Target sequence (shikimate kinase): MYRKDLQVRNIVLIGMPSAGKSTVGVIIAKNLGMNFIDTDVLIQTRQGRLLQEILDTEGTESFLEIEEEAILSMDCSNTVIATGGSVVYGRKAMEHLKQNGLVIYLHIAMETVYTRLRNLKTRGVVLSKGQTLEDIYRERVPLYEKYAGIKLDCSNNSIEDTLEDTLEAVKREFGR

Starting design (a 76-residue minibinder): MREEYERLLEEVFSDTPEGRRFLRELLEAAERAEARGETDLERLAEQAIEALRARGIRHPDFEEQTRLIARYFKPP

Co-folded model of the target and the binder:
Amino acid sequence: MYRKDLQVRNIVLIGMPSAGKSTVGVIIAKNLGMNFIDTDVLIQTRQGRLLQEILDTEGTESFLEIEEEAILSMDCSNTVIATGGSVVYGRKAMEHLKQNGLVIYLHIAMETVYTRLRNLKTRGVVLSKGQTLEDIYRERVPLYEKYAGIKLDCSNNSIEDTLEDTLEAVKREFGR
Amino acid sequence: MREEYERLLEEVFSDTPEGRRFLRELLEAAERAEARGETDLERLAEQAIEALRARGIRHPDFEEQTRLIARYFKPP
Repeated sequence: MYRKDLQVRNIVLIGMPSAGKSTVGVIIAKNLGMNFIDTDVLIQTRQGRLLQEILDTEGTESFLEIEEEAILSMDCSNTVIATGGSVVYGRKAMEHLKQNGLVIYLHIAMETVYTRLRNLKTRGVVLSKGQTLEDIYRERVPLYEKYAGIKLDCSNNSIEDTLEDTLEAVKREFGR
Repeated sequence: MREEYERLLEEVFSDTPEGRRFLRELLEAAERAEARGETDLERLAEQAIEALRARGIRHPDFEEQTRLIARYFKPP
């Protein structure tokens, strides 16, 4: 069997909140005839609770453990997987995703994150006391880069431009 | 087809209370536009967004994502 006969594996989107992972991911999945999973939705469905409820009642450490367990339980193929921004803290989860898929980091500059997330600052962004969005960004970017198989610089892109760049990268990687 | 489009929207918007409220209002507005005869998904999405804006419900980021999903749902 030659390498060119290898079956298309999963596509895993990682990056900061507001990078457009779910929107880009669902459209890519539809365009390429792949399944789609949003890991935040998977967690909510399995737990029967909203992510914010888990965070409020059990805290960040419990949420990260629940997130990693949910991802480790995934056994899928031909699937676009949009991940939460905190997934990269779970080493086992990331190795599992990487083993069965191409990890694509949708990179956006700090300034773009601020612009897109201003409406989300009041909800759903997990900040420790005294921690800023910039602190989270600086902490996570090295982790995203560590796990990425492909990094796409989307800093000056609309979400539509990001979609087009991601589609091109995926087709180039899998199109032969 | 229509049910699949709505499920994709749920995947995008169901992780926050703001997103779920937006989606609920959007789908109700889209249903009214469809009842008035609009069948094109992009036009349905735009008419629903306009109806929400007229009621003071404005979420530019959610609106952009809705338009993109509608635009790319039908193509090939």

The site centred on a target helix carrying S22, T23, V26, I27 and K30. To one side lay I159, E160 and L163; to the other lay F36, D38, D40, V41 and Q44, with L50 and R123 also within reach. The binder met this surface with helices 1 and 4, the loop after helix 1 and the start of helix 2.

All structures and binding effects described here were computed, not measured. Each mutant was compared with the parent, meaning the best design up to that point.

## Mutant 1: L68F

The binder's L68, in helix 4, rested against target I159 and E160. With phenylalanine there, the design ranked about the same, so leucine stayed. The ring also reached target T23, V24, I27 and L163, but binder L8 and I69 lost contact with target V26 and I27, respectively. Gains and losses may have cancelled.

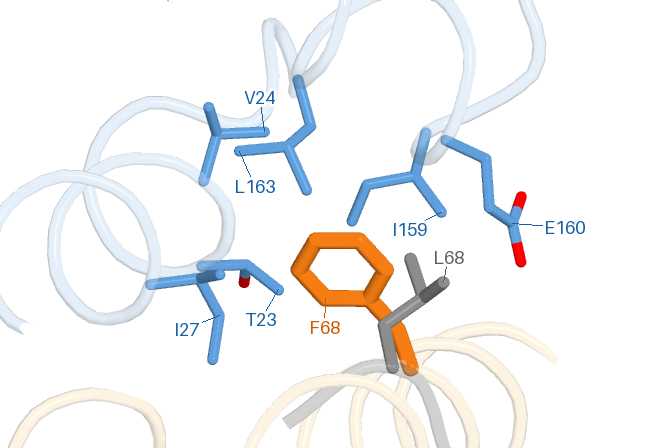
L68F, with the old side chain in gray, the new one in orange and target T23, V24, I27, I159, E160 and L163 in blue. These views use one predicted model apiece and draw its polar contacts as dashes; a bond that most other predictions lack is treated as absent in the text.

## Mutant 2: E11Q

In helix 1, binder E11 lay against target F36. The glutamine mutant was a better predicted binder and became the parent. Q11 kept that contact and added target V26. Removing a negative charge near the target's acidic D38 may also have helped.

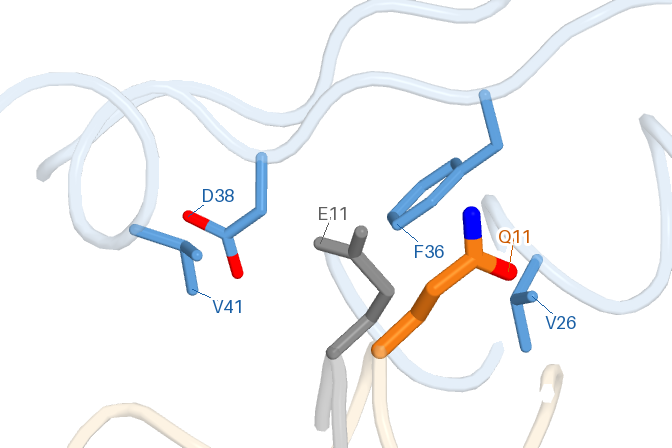
E11Q beside target V26, F36, D38 and V41.

## Mutant 3: E4R

E4, near the start of binder helix 1, formed a salt bridge with target K30. Reversing its charge gave a far poorer predicted binder, and E4 was retained. The mutant could not be placed reliably on the target, plausibly because an attraction to K30 had become a repulsion.

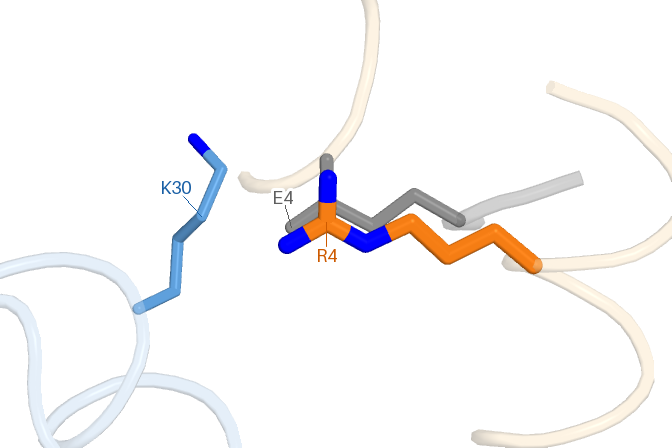
E4R and target K30.

## Mutant 4: R2S

R2, in the binder's N-terminal loop, had no consistent contact with the target. Serine left the ranking essentially unchanged and was not adopted. It found no partner either, suggesting that this position lay outside the interface.

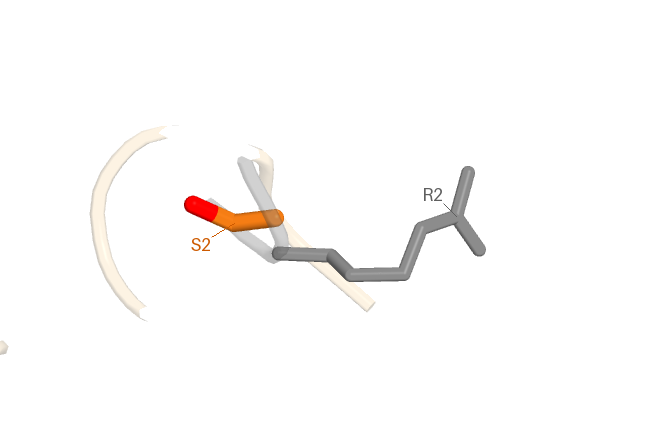
R2S, with no target residue near enough to be drawn.

## Mutant 5: R71A

From helix 4, binder R71 made a salt bridge to target E160. The alanine mutant ranked far worse and was dropped. No reliable bound arrangement emerged. Alanine has neither the charge nor the reach to pair with glutamate, so loss of the bridge was the likely cause.

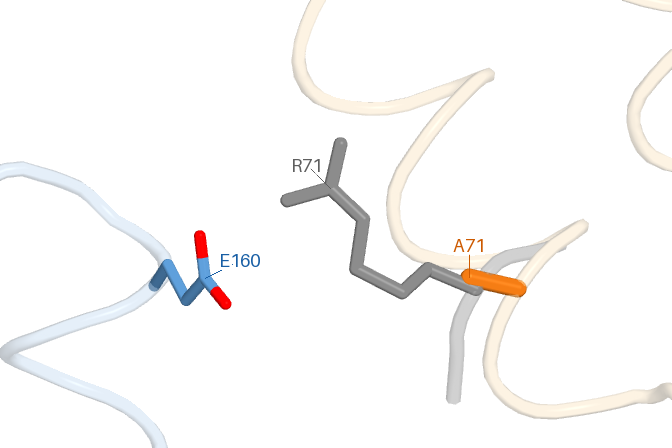
R71A and target E160.

## Mutant 6: R20Q

Binder R20, in helix 2, only grazed target Q44 and L50. The glutamine mutant ranked level with the parent, which stayed in place. Q20 still brushed L50, and binder S14 gained a backbone hydrogen bond with Q44. The arginine had apparently contributed little.

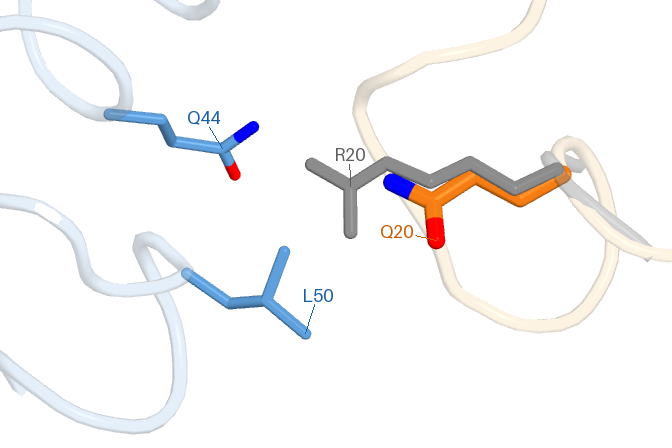
R20Q near target Q44 and L50.

## Mutant 7: F73W

F73, in binder helix 4, leaned on target K30. With tryptophan the modelled interface deteriorated, so phenylalanine was kept. W73 still met K30, but binder E4 lost its packing there, as did binder Q11 with target V26. The larger ring may have nudged helix 1 out of position.

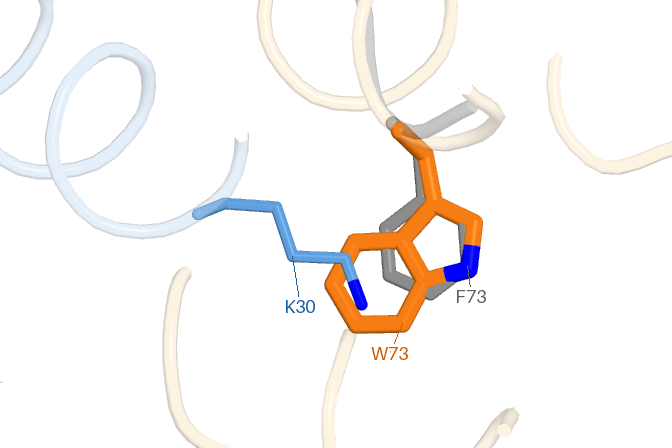
F73W beside target K30.

## Mutant 8: D15K

D15, in the binder loop after helix 1, sat close to target D38 and D40 and shared a backbone hydrogen bond with target Q44. Lysine improved the modelled interface, and the change was carried forward.

K15 formed a salt bridge with D38, hydrogen-bonded to target S22 and lay along D38, D40 and V41. Turning repulsion into attraction probably explained the gain, which came even though binder Q11 lost contact with target V26.

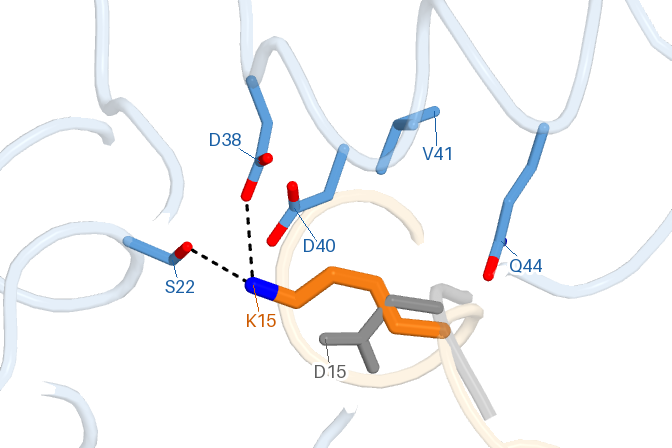
D15K among target S22, D38, D40, V41 and Q44.

## Mutant 9: K15N

Binder K15, with its links to target S22 and D38, was changed to asparagine. This mutant ranked worse and was set aside. N15 only skimmed target D38, D40 and their neighbours, although binder Q11 regained target V26. Asparagine probably lacked both the length and the charge for this acidic patch.

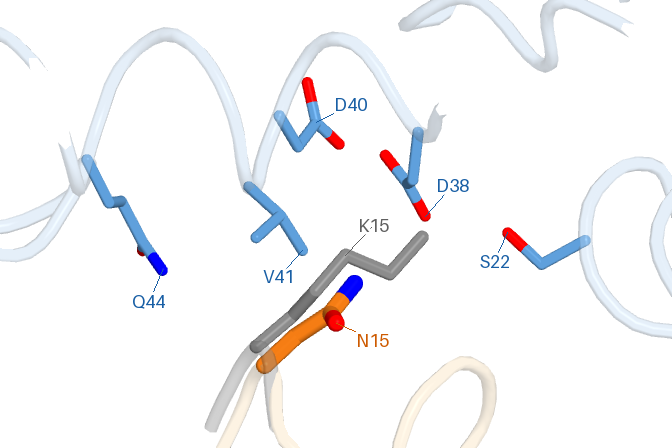
K15N among target S22, D38, D40, V41 and Q44.

## Mutant 10: K15Q

Glutamine, one carbon longer than asparagine, replaced the same lysine opposite target S22 and D38. It made a poorer predicted binder, and K15 remained. Q15 hydrogen-bonded to both residues and touched target V41, while binder Q11 again met target V26. Neutral hydrogen bonds apparently could not stand in for the salt bridge.

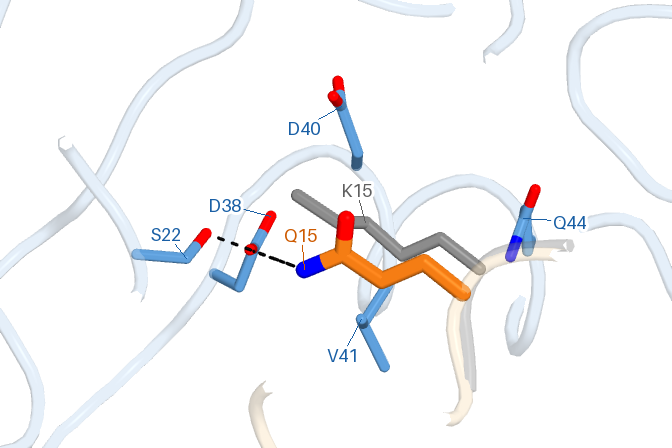
K15Q among target S22, D38, D40, V41 and Q44.

## Mutant 11: R71K

Binder R71, the partner of target E160, was changed to lysine. The ranking hardly moved, and arginine stayed. K71 preserved the salt bridge, while binder T16 picked up target T122. Set beside R71A, this suggested that positive charge mattered more than which residue supplied it.

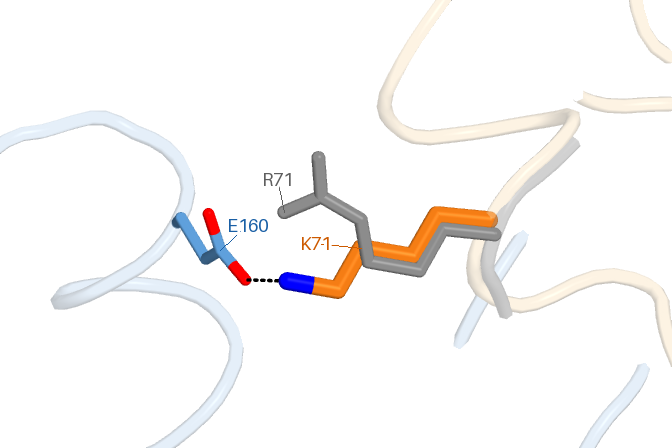
R71K and target E160.

## Mutant 12: I69F

I69, in binder helix 4, sat on target V26 and I27. Phenylalanine made the modelled interface deteriorate sharply and was rejected.

F69 kept both contacts and added target T23, and binder F73 reached V26. However, binder E4 lost packing with target K30, and binder Y72 lost packing with target E160 and a backbone hydrogen bond with target N31. The ring was probably too bulky for this central position, shifting the helices around it.

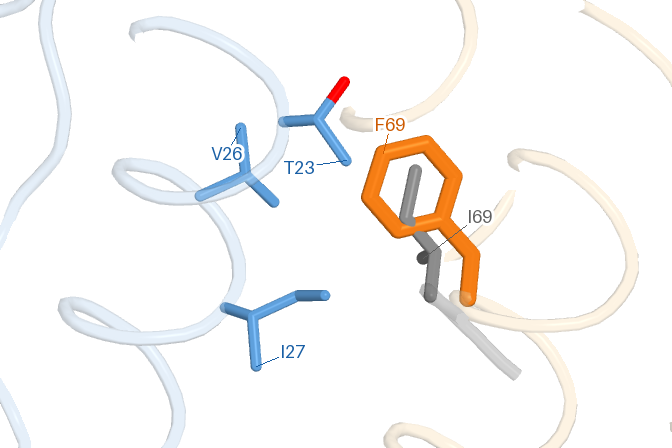
I69F against target T23, V26 and I27.

## Mutant 13: L8A

Binder L8, in helix 1, touched target V26 and K30. The alanine mutant ranked better and became the parent.

A8 kept only V26, but contacts appeared further along the binder: V12 met target T23, T16 met target R123, and E18 formed a salt bridge with R123. Meanwhile, binder Y72 lost its links to target N31 and E160. The smaller side chain may have let helix 1 and the following loop settle more favourably.

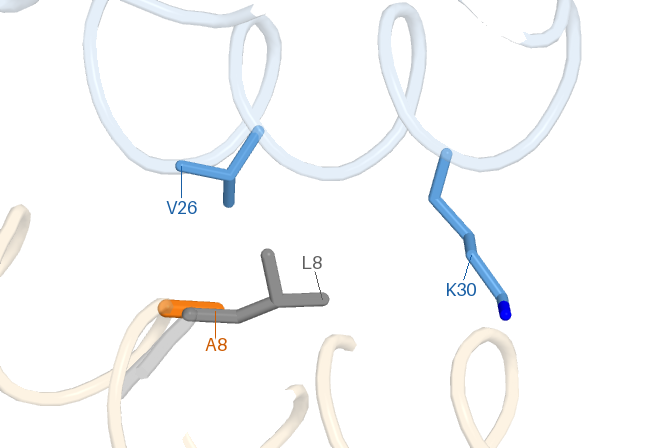
L8A beside target V26 and K30.

## Mutant 14: Y72I

Y72, in binder helix 4, covered target I27 and L163. The isoleucine mutant was a poorer predicted binder and was not kept. I72 touched target I27 and K30 but missed L163. Binder F73 also lost I27, and binder E18 lost its bridge to target R123. A short, branched side chain probably could not span the surface that the ring had covered.

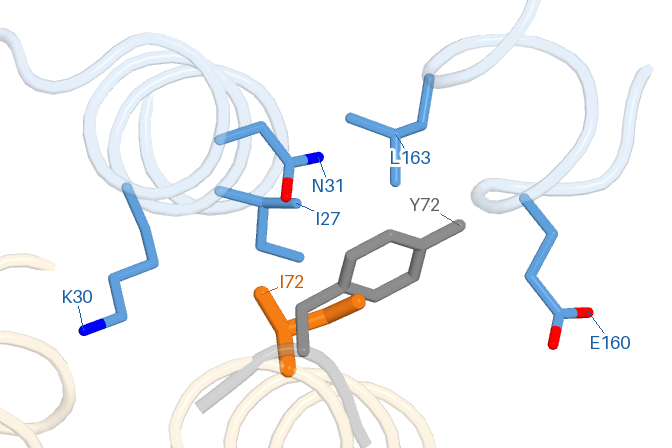
Y72I with target I27, K30, N31, E160 and L163.

## Mutant 15: Q65E

Binder Q65, in helix 4, hydrogen-bonded to target T23 and lay against both T23 and I159. Glutamate ranked about equally, leaving the parent unchanged. E65 lost I159 but kept both interactions with T23, presumably because either side chain can accept a hydrogen bond from threonine.

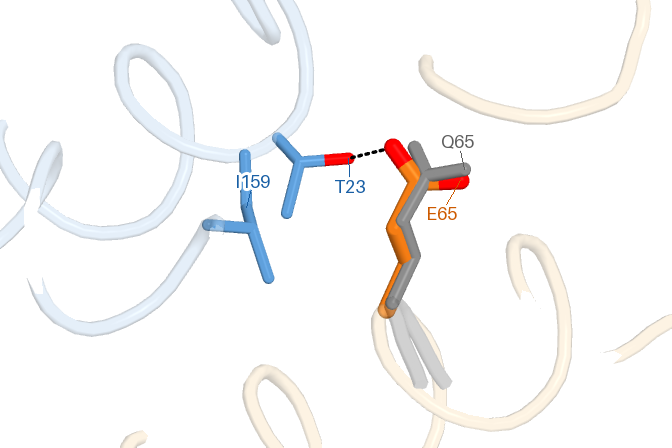
Q65E near target T23 and I159.

## Mutant 16: Y72F

This change removed the hydroxyl from binder Y72, which rested on target I27 and L163. The modelled interface was about as good as before, and tyrosine stayed. F72 held both contacts. Together with Y72I, this pointed to the aromatic ring as the useful part.

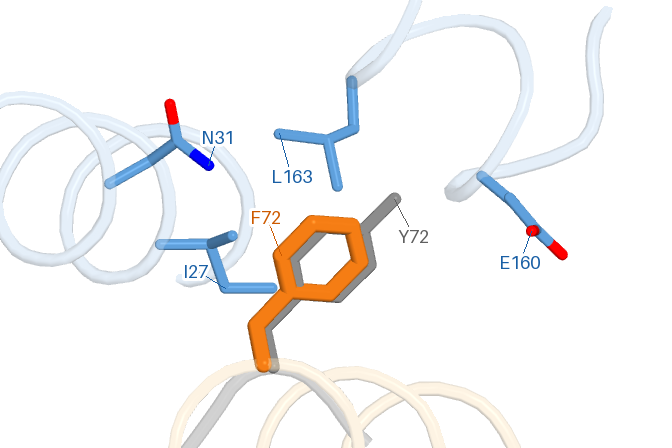
Y72F with target I27, N31, E160 and L163.

## Mutant 17: R71K

Lysine again replaced binder R71 opposite target E160, now in the parent carrying A8. The mutant ranked about the same and was not adopted. The salt bridge survived, and binder Y72 gained a hydrogen bond to E160. Binder V12, T16 and L68 lost contact with target T23, R123 and L163, respectively. Preserving the charge pair again seemed sufficient.

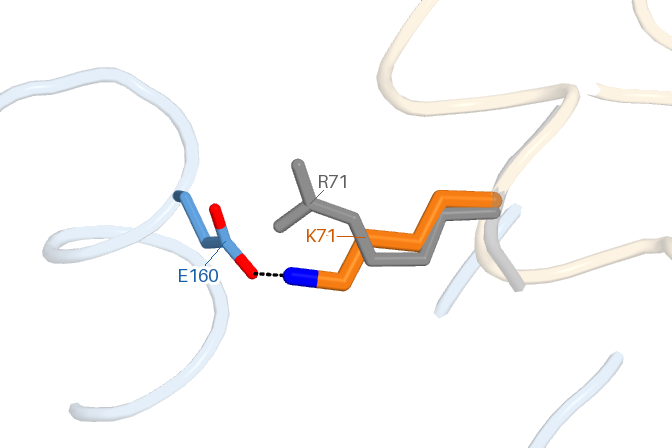
R71K and target E160, in the design carrying A8.

## The final design and what the target favoured

The best design combined E11Q, D15K and L8A. It ranked far better than the start, and its interface was predicted with confidence.

Final sequence: MREEYERALEQVFSKTPEGRRFLRELLEAAERAEARGETDLERLAEQAIEALRARGIRHPDFEEQTRLIARYFKPP

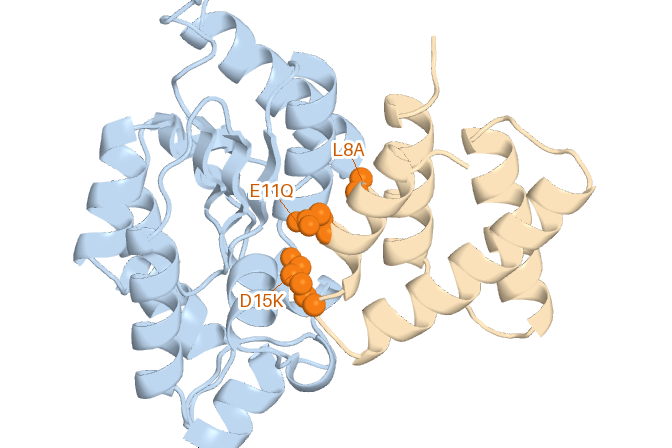
The final complex, with the target in pale blue, the binder in pale orange and the side chains changed by L8A, E11Q and D15K as orange spheres.

The predictions favoured complementary charges at three binder positions: glutamate at 4 for target K30, lysine at 15 for the target's D38 and D40 patch, and arginine or lysine at 71 for target E160. At binder position 11, beside target F36, neutral glutamine was preferred to glutamate.

Between those charges, target V26, I27, I159 and L163 were best matched in the models by hydrophobic side chains of particular sizes: alanine at 8, leucine or phenylalanine at 68, isoleucine at 69, tyrosine or phenylalanine at 72, and phenylalanine at 73. Binder positions 2, 20 and 65 tolerated the one change tried at each.

The predictions argued against reversing the charge at 4, removing the positive charge at 15 or 71, adding bulk at 69 or 73, and giving up the ring at 72.